The target was a PadR family transcriptional regulator from Aliidiomarina.

Target sequence: MARNESEQIYKGLLDTLVLNVLLAEPNYGFGIKETLREQLGDDADVVKEATLYPLLHRLERKELVLSYRQPGDRGTPRKYYKITQSGHQYLKQQIEAWRQVSALLDRTIFKKD

Starting antibody Fv, numbered sequentially along each chain: VH: EVQLVESGGGLVQPGGSLRLSCAASGFSHRFLSFHWVRQAPGKGLEWVGWILQPEGETDYADSVKGRFTISADTSKNTAYLQMNSLRAEDTAVYYCARLLGLQDYWGQGTLVTVSS VL: DIQMTQSPSSLSASVGDRVTITCRASQDIGFFKAWYQQKPGKAPKLLIYSADFLYSGVPSRFSGSGSGTDFTLTISSLQPEDFATYYCQQSLLPPYTFGQGTKVEIK

The two are predicted to dock like this:
């Protein structure tokens, strides 16, 4: 029950978190998932394949990422995702918006200063 | 509590072989991807290669391609660098690392010296 | 392969100085650019990723700029702990090449 409330909040943030992973370098679906799970620690259950891949599709439809296949030295080519220029701009805007929300929460709900 | 520990460095003759290990601990997940980076004495950093999980796909810098092989044992959270046909210019401190931009974990390095 | 060329190779500076280091990529790498700091006998530490994003725990006196082929690391007011060697790295395509390094020394 309490998990459903948290999942709604994380759903609004996951687009930003995925774009942030892709900011450092292009990455593949498993790599994105594992990076996010490691960062989220106790909250990693919000990052599932059933959640992540529809999200990546949505980001691609919005042209915030693009996908391509990259052959390795050996093995099966992987589907990689790269943040676009539009995605980079969008992410900067999202980070600023979350900073403003965080500051609002600090002075209202969390009652800091 | 998060650690990467390299081992297996030492002195080896030109044309020889050496295998380095990188043991990972304190990470929350088992399917770790690893980078190898080396630094010759008094010189800069050089990316050597990586292994990506879960399929174990590898890629290498041109300077080592065909001579070096990266592998991993996911059950032990350990990566390996097999170095064959070693040359004097392979002398370096070898680091294993997790270097996706949101991660910055490095081992302490292990020295490989290739000398007659 | 993408070549990364840093300038200068070394510089001398005093505490409080503004320090600027440049890095040029041999082809367009967009924003896929990182900066590292390394002190003698230690592993490198990430400072900046994606050209201008500050890594967690890095002091705000560090900043990055640039896109495409030309990039800059700036230290706005040099501190005693900032005397180190700095490396740029492209993060677009393997091999993830580094620049040759810039040593920042005390004057």
């Amino acid at each position: 029950m309490a998990r459903n409330e948290s999942e709604q909040i994380y759903k609004g943030l996951l687009d930003t978190l995925v774009l942030n992973v892709l900011l450092a370098e292009p990455n593949y679906g498993f790599g994105i998932k594992e990076t996010l799970r490691e960062q989220l620690g106790d909250d990693a259950d919000v990052v599932k394949e059933a959640t992540l891949y529809p999200l990546l599709h949505r980001l691609e439809r919005k042209e915030l990422v693009l996908s391509y296949r990259q052959p390795g030295d050996r093995g099966t080519p992987r589907k990689y995702y790269k943040i676009t220029q539009s995605g980079h701009q969008y992410l900067k805007q999202q980070i600023e918006a979350w900073r403003q929300v965080s500051a609002l929460l600090d002075r209202t709900i969390f009652k800091k200063d | 509590e998060v650690q990467l520990v390299e081992s297996g460095g030492g002195l080896v003759q030109p044309g020889g072989s050496l295998r380095l290990s990188c043991a990972a601990s304190g990470f929350s997940h088992r399917f770790l991807s690893f980078h190898w980076v080396r630094q010759a004495p008094g010189k800069g950093l050089e990316w050597v290669g990586w292994i990506l999980q879960p399929e174990g796909e590898t890629d290498y810098a041109d300077s080592v391609k065909g001579r070096f092989t990266i592998s991993a044992d996911t059950s032990k959270n350990t990566a390996y660098l097999q170095m064959n046909s070693l040359r004097a210019e392979d002398t370096a401190v070898y680091y294993c690392a997790r270097l996706l931009g949101l991660q910055d974990y490095w081992g302490q390095g292990t020295l490989v010296t290739v000398s007659s | 392969d993408i070549q990364m060329t840093q300038s200068p190779s070394s510089l001398s500076a005093s505490v409080g100085d503004r320090v600027t280091i440049t890095c040029r990529a041999s082809q367009d790498i967009g924003f896929f650019k990182a900066w590292y700091q390394q002190k003698p006998g230690k592993a490198p530490k990430l400072l900046i990723y994606s050209a201008d994003f500050l890594y967690s725990g890095v002091p705000s006196r560090f900043s990055g700029s640039g896109s495409g082929t030309d990039f800059t690391l700036t230290i706005s007011s040099l501190q005693p702990e900032d005397f180190a060697t700095y490396y740029c790295q492209q993060s677009l395509l393997p091999p993830y090449t580094f620049g040759q390094g810039t040593k920042v020394e005390i004057k």

Every structure and binding outcome described here was computed, and none rests on an experimental measurement.

The first mutant had arginine in place of heavy-chain His29, which had hydrogen-bonded to target Glu34, and tyrosine in place of heavy-chain Leu32, which had no steady contact. The pair was predicted to improve binding, and this became the working design. Tyr32 packed against target Tyr28, Gly31 and Glu34, while Arg29 lay against the like-charged target Arg37 and heavy-chain Phe31 left target Phe30. The new aromatic packing may have outweighed those costs, although neither mutation was tested alone.

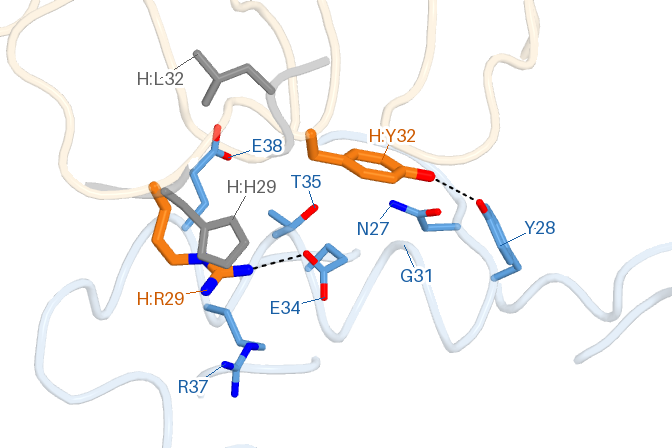
Arginine and tyrosine in place of heavy-chain His29 and Leu32 near target Tyr28, Glu34 and Arg37, with the old binder laid onto the new pose (old side chains gray, new orange, target blue). These views use one predicted model apiece and draw its polar contacts as dashes; the text counts only contacts that most of the models share.

Next came tyrosine in place of heavy-chain Leu102, which touched target Asn20 and Ala24, and leucine in place of light-chain Phe31, which touched target Gln85 and His88. Predicted binding was about the same, so neither was kept. Tyr102 only grazed the target, Leu31 retained His88, and heavy-chain Glu55 lost its salt bridge to target Arg78. Gains elsewhere, including a hydrogen bond from light-chain Tyr49 to target Asn20, perhaps balanced the losses.

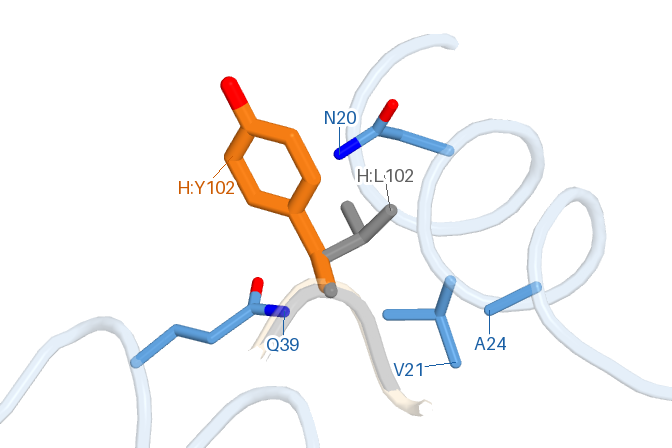
Tyrosine in place of heavy-chain Leu102, with target Asn20, Val21, Ala24 and Gln39.

Serine in place of the same heavy-chain Leu102 was then paired with methionine in place of light-chain Phe32, whose ring lay against target Leu23 through Pro26, Lys82 and Ile83. This mutant was predicted to bind far more weakly and was discarded. No reliable complex could be modelled. A smaller side chain at one site and a flexible one at the other may have removed too much packing.

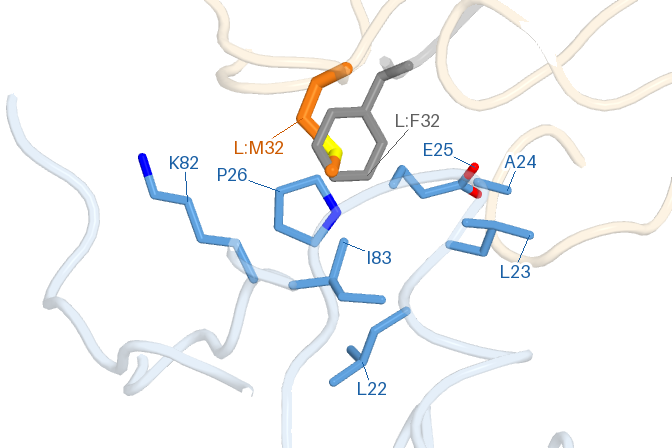
Methionine in place of light-chain Phe32, with target Leu22 through Pro26, Lys82 and Ile83.

Another mutant combined histidine in place of light-chain Phe32 with leucine in place of light-chain Phe53, which rested on the helical target residues Leu23, His88, Lys92 and Ile95. The mutations were predicted to impair binding severely and were dropped. The antibody's placement became uncertain, possibly because neither replacement could cover its patch as a phenyl ring had.

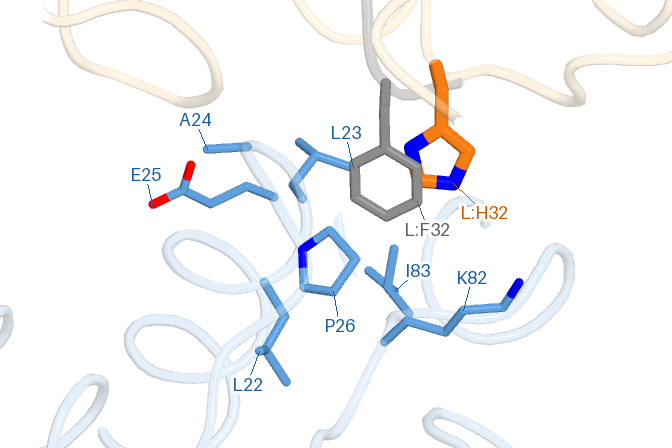
Histidine in place of light-chain Phe32, beside target Leu22 through Pro26, Lys82 and Ile83.

Tyrosine in place of light-chain Phe32 followed, together with isoleucine in place of heavy-chain Glu57, a salt-bridge partner of target Arg78. This combination was predicted to boost binding, and both mutations entered the working design. Tyr32 preserved the ring's packing and added hydrogen bonds to the backbone of target Leu22 and Ile83, a plausible source of the gain. Ile57 traded the salt bridge for contact with target Asp73, and light-chain Asp52 gained a hydrogen bond to target His88, so this mutant could not assign the credit.

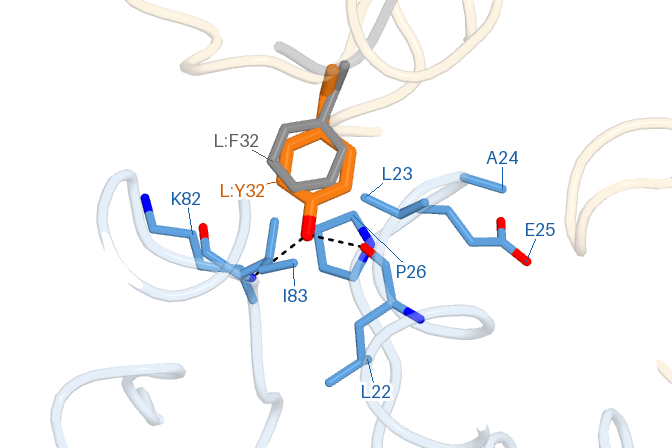
Tyrosine in place of light-chain Phe32, with target Leu22 through Pro26, Lys82 and Ile83.

The next mutant had proline in place of heavy-chain Arg29, by then touching target Gly41, and glycine in place of light-chain Phe53, still on its helical patch. It was predicted to bind much more weakly and was set aside. No dependable pose emerged. Glycine removed the whole ring and proline may have distorted the first heavy-chain loop, but their effects could not be separated.

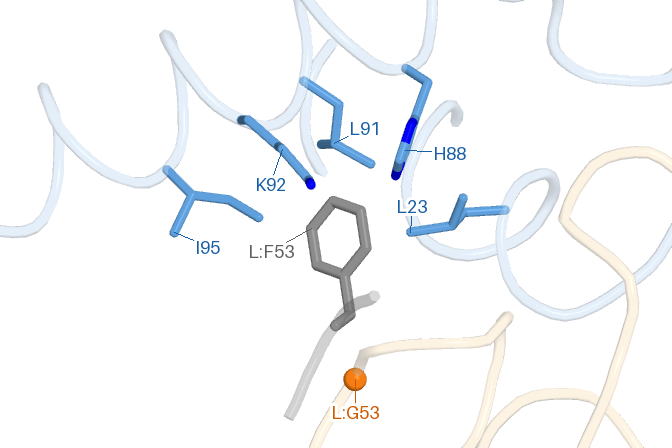
Glycine in place of light-chain Phe53, with target Leu23, His88, Lys92 and Ile95.

Leucine in place of light-chain Phe31, which packed against target Gln85 and His88, was then tried alone. It was predicted to be helpful and joined the working design. Leu31 touched the same residues, so the contacts did not explain the gain. Its earlier neutral showing had come with a partner mutation and a different background, either of which could have hidden a benefit.

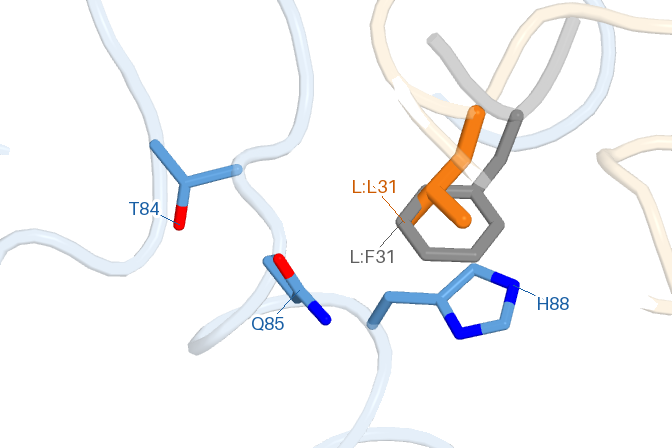
Leucine in place of light-chain Phe31, with target Thr84, Gln85 and His88.

Glycine was put in place of light-chain Ser91, which hydrogen-bonded to the backbone of target Ala24. The mutation was predicted to be harmless but offered no gain, and serine stayed. Gly91 merely brushed target Glu25 and Pro26, heavy-chain Leu100 lost contact with Glu25, and light-chain Ser50 lost a hydrogen bond to target His88. These interactions apparently contributed little on balance.

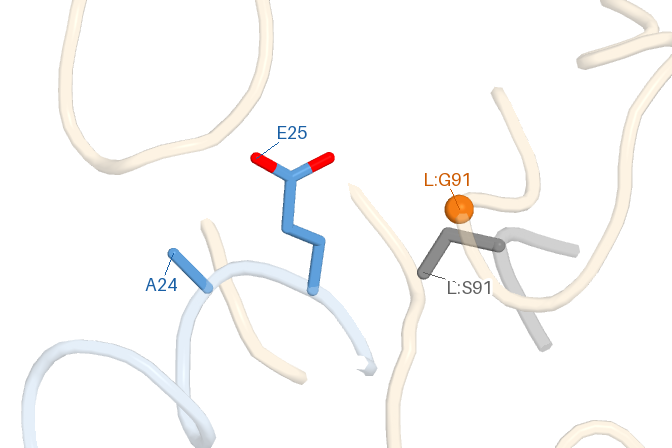
Glycine in place of light-chain Ser91, with target Ala24 and Glu25.

Phenylalanine then returned in place of light-chain Tyr32, the residue bonded to the backbone of target Leu22 and Ile83. This was predicted to diminish binding greatly, so tyrosine remained. The ring covered much the same surface, and light-chain Leu92 gained contact with target Pro26, but the hydrogen bonds were gone. Because only a hydroxyl had been removed, the result pointed to those bonds, which probably satisfied backbone groups shielded from water by the ring.

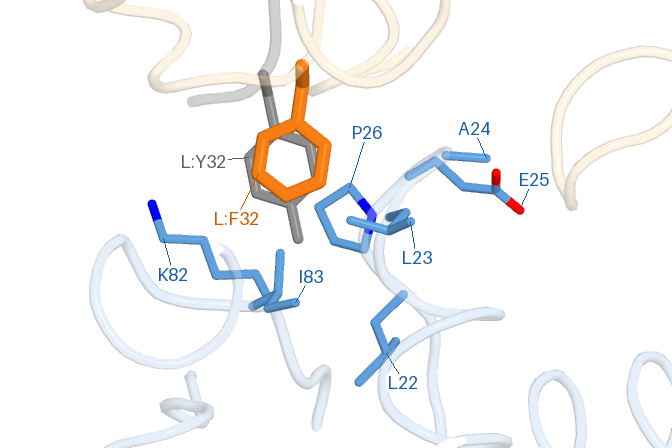
Phenylalanine in place of light-chain Tyr32, with target Leu22 through Pro26, Lys82 and Ile83.

Another single mutation put serine in place of light-chain Phe53, which contacted target Leu23, His88, Lys92 and Ile95. It was predicted to be harmful and was not adopted. Ser53 scarcely reached Leu23, while light-chain Ser50 lost its hydrogen bonding to His88 and light-chain Tyr32 its contact with target Ala24. The phenyl ring therefore seemed both to cover the helical patch and to steady neighboring contacts.

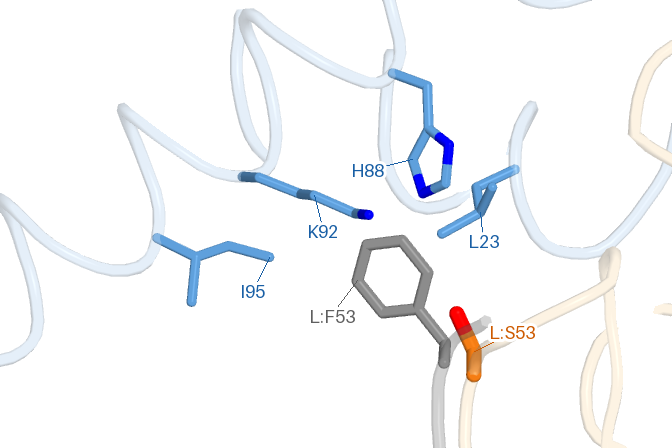
Serine in place of light-chain Phe53, with target Leu23, His88, Lys92 and Ile95.

Asparagine in place of heavy-chain Arg30, which formed a salt bridge with target Glu34, was combined with histidine in place of the backbone-bonded light-chain Tyr32. Far weaker binding was predicted, and the working design stood. The complex could not be modelled with confidence. Asparagine lacked the charge for the bridge, and histidine was probably too short to reach tyrosine's partners; either could have mattered.

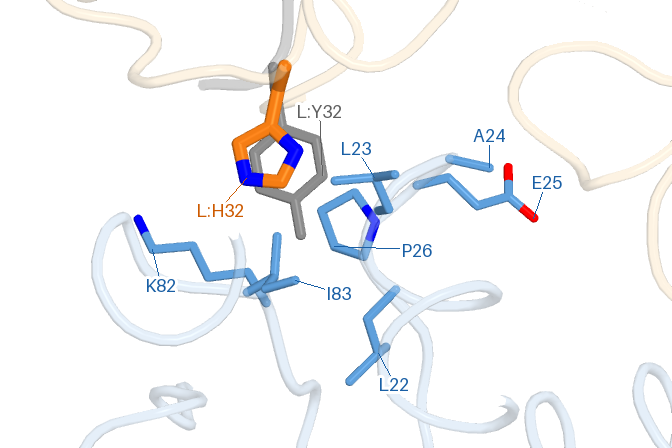
Histidine in place of light-chain Tyr32, with target Leu22 through Pro26, Lys82 and Ile83.

The following mutant carried glutamate in place of light-chain Tyr32, which lay along the target's Ala24 to Pro26 loop, and isoleucine in place of light-chain Phe53 on the helical patch. Together they were predicted to impair binding greatly, and both were rejected. There was no trustworthy pose to inspect, but both rings were gone, and glutamate may have been repelled by target Glu25.

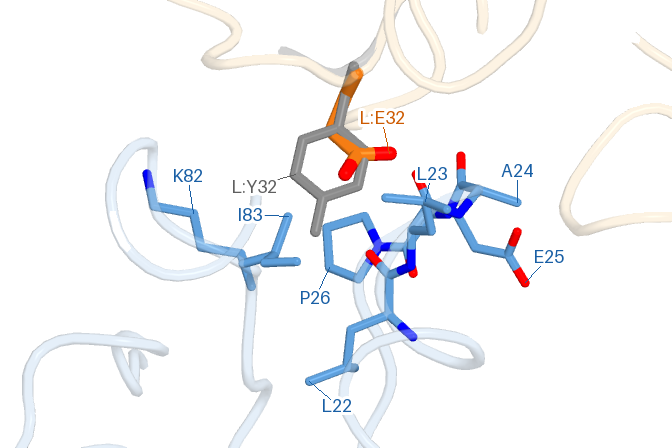
Glutamate in place of light-chain Tyr32, laid onto the earlier design's pose near target Leu22, Glu25, Lys82 and Ile83.

Proline in place of light-chain Tyr32 altered the same loop-facing site on its own. This mutant was predicted to bind far more weakly and was not pursued. Its binding geometry was unresolved. Proline could supply neither the aromatic surface nor the hydroxyl, and it may also have bent the first light-chain loop.

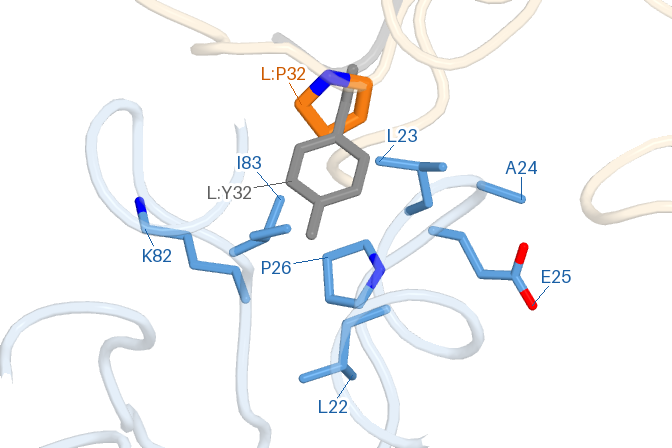
Proline in place of light-chain Tyr32, laid onto the earlier design's pose near target Leu22 through Pro26 and Ile83.

In the second heavy-chain loop, serine went in place of Pro54 and leucine in place of Glu55. Both old residues touched target Phe30, and Glu55 also made a hydrogen bond to target Tyr28 and a salt bridge to target Arg78. The pair was predicted to diminish binding and was left out. Ser54 only skimmed target Glu34, and Leu55 kept just the Phe30 contact. Losing glutamate's polar bonds, proline's packing or both was the likely cause.

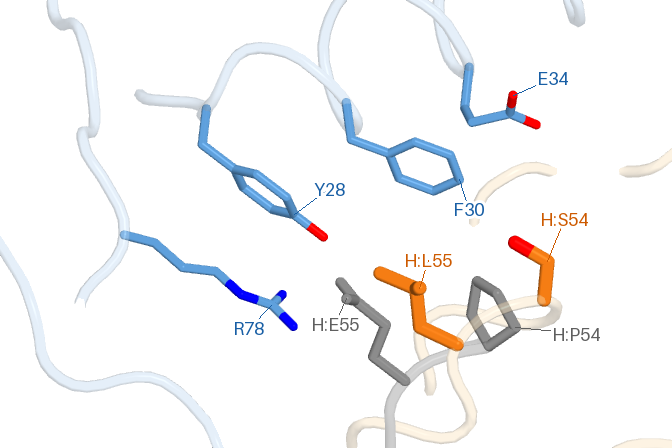
Serine and leucine in place of heavy-chain Pro54 and Glu55, with target Tyr28, Phe30, Glu34 and Arg78.

Alanine in place of heavy-chain Ser28, which had no lasting contact, accompanied glutamate in place of light-chain Leu92, which lightly touched target Pro26, Tyr68 and Lys82. They were predicted to leave binding essentially unchanged and were not carried forward. Ala28 likewise found no partner, whereas Glu92 formed a salt bridge with Lys82. That bridge may only have repaid the cost of stripping water from the charges.

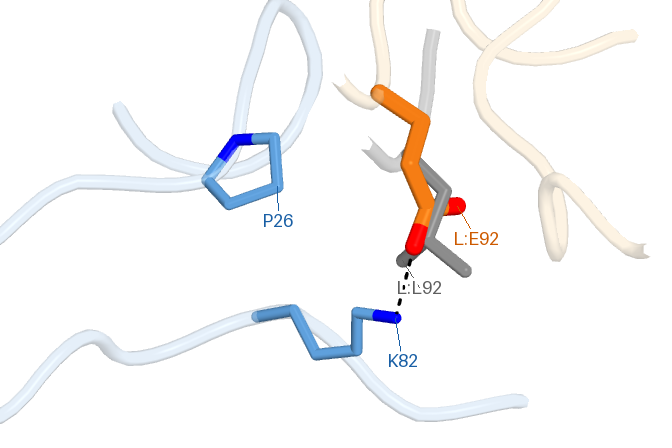
Glutamate in place of light-chain Leu92, with target Pro26 and Lys82.

Aspartate in place of heavy-chain Leu52, by then without steady contact, was tested with arginine in place of light-chain Tyr32, still bonded to target Leu22 and Ile83. The combination was predicted to be very harmful and was abandoned. No convincing pose was found. Flexible, charged arginine was probably a poor substitute for the ring and its hydroxyl, although the aspartate could also have contributed.

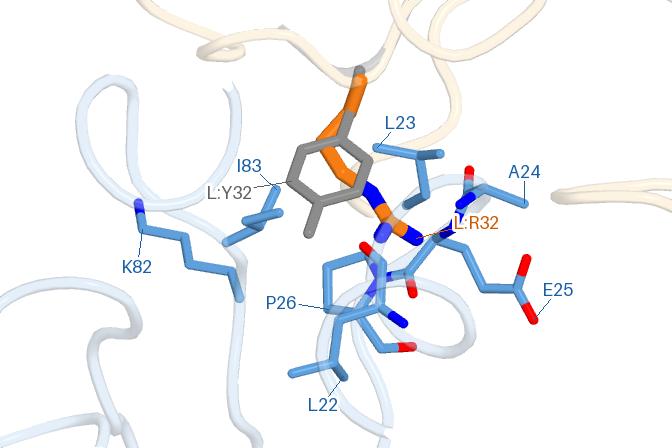
Arginine in place of light-chain Tyr32, laid onto the earlier design's pose near target Leu22, Glu25, Lys82 and Ile83.

Isoleucine in place of heavy-chain Leu100, which touched target Glu25, was paired with tyrosine in place of light-chain Phe53, which touched target Leu23, His88, Lys92 and Ile95. The mutant was predicted to bind more weakly and was not retained. Ile100 still met Glu25, but Tyr53 lost Ile95 while keeping the rest. A hydroxyl may have suited that nonpolar spot poorly, though an effect of the isoleucine could not be excluded.

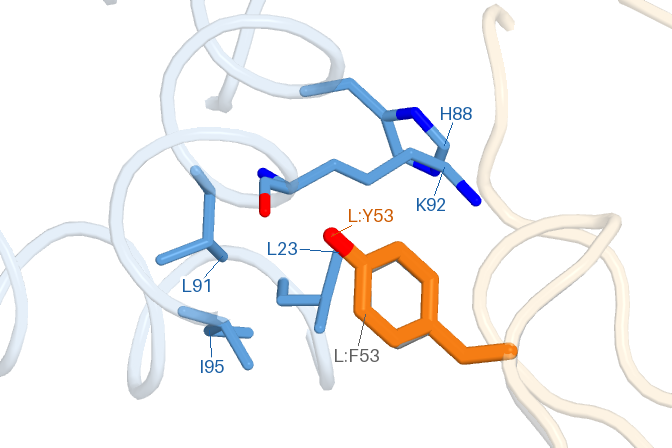
Tyrosine in place of light-chain Phe53, with target Leu23, His88, Leu91, Lys92 and Ile95.

The best design overall was thus the working design with heavy-chain Arg29, Tyr32 and Ile57 and light-chain Leu31 and Tyr32. It was predicted to bind far more tightly than the starting antibody, through a confidently modelled interface.

Final sequence: VH: EVQLVESGGGLVQPGGSLRLSCAASGFSRRFYSFHWVRQAPGKGLEWVGWILQPEGITDYADSVKGRFTISADTSKNTAYLQMNSLRAEDTAVYYCARLLGLQDYWGQGTLVTVSS VL: DIQMTQSPSSLSASVGDRVTITCRASQDIGLYKAWYQQKPGKAPKLLIYSADFLYSGVPSRFSGSGSGTDFTLTISSLQPEDFATYYCQQSLLPPYTFGQGTKVEIK

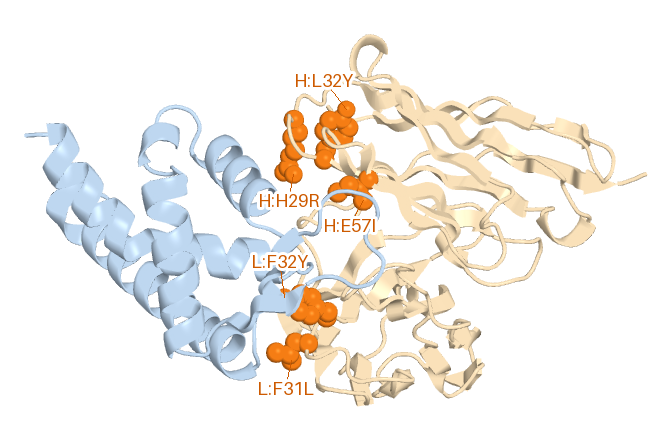
The whole final complex, with the target pale blue, the antibody pale orange and side chains that differ from the start as orange spheres.

Above all, the predictions favored tyrosine at light-chain position 32, with its ring against the target's Ala24 to Pro26 loop and its hydroxyl bonded to the backbone of target Leu22 and Ile83. At light-chain position 53 they favored nonpolar phenylalanine against target Leu23, His88, Lys92 and Ile95. At light-chain position 31, leucine was preferred to phenylalanine beside target Gln85 and His88.

The heavy-chain evidence came only from paired mutations. It favored keeping Pro54 and the acidic Glu55 against target Phe30, Tyr28 and Arg78, and was consistent with a role for the basic Arg30 opposite target Glu34. Heavy-chain Tyr32 and Ile57 made no steady contact in the final model, so their individual value remained uncertain. The predictions gave little reason to add a salt bridge to target Lys82, and they argued most strongly against removing the hydroxyl of light-chain Tyr32 or exchanging either that residue or light-chain Phe53 for a smaller or more polar one.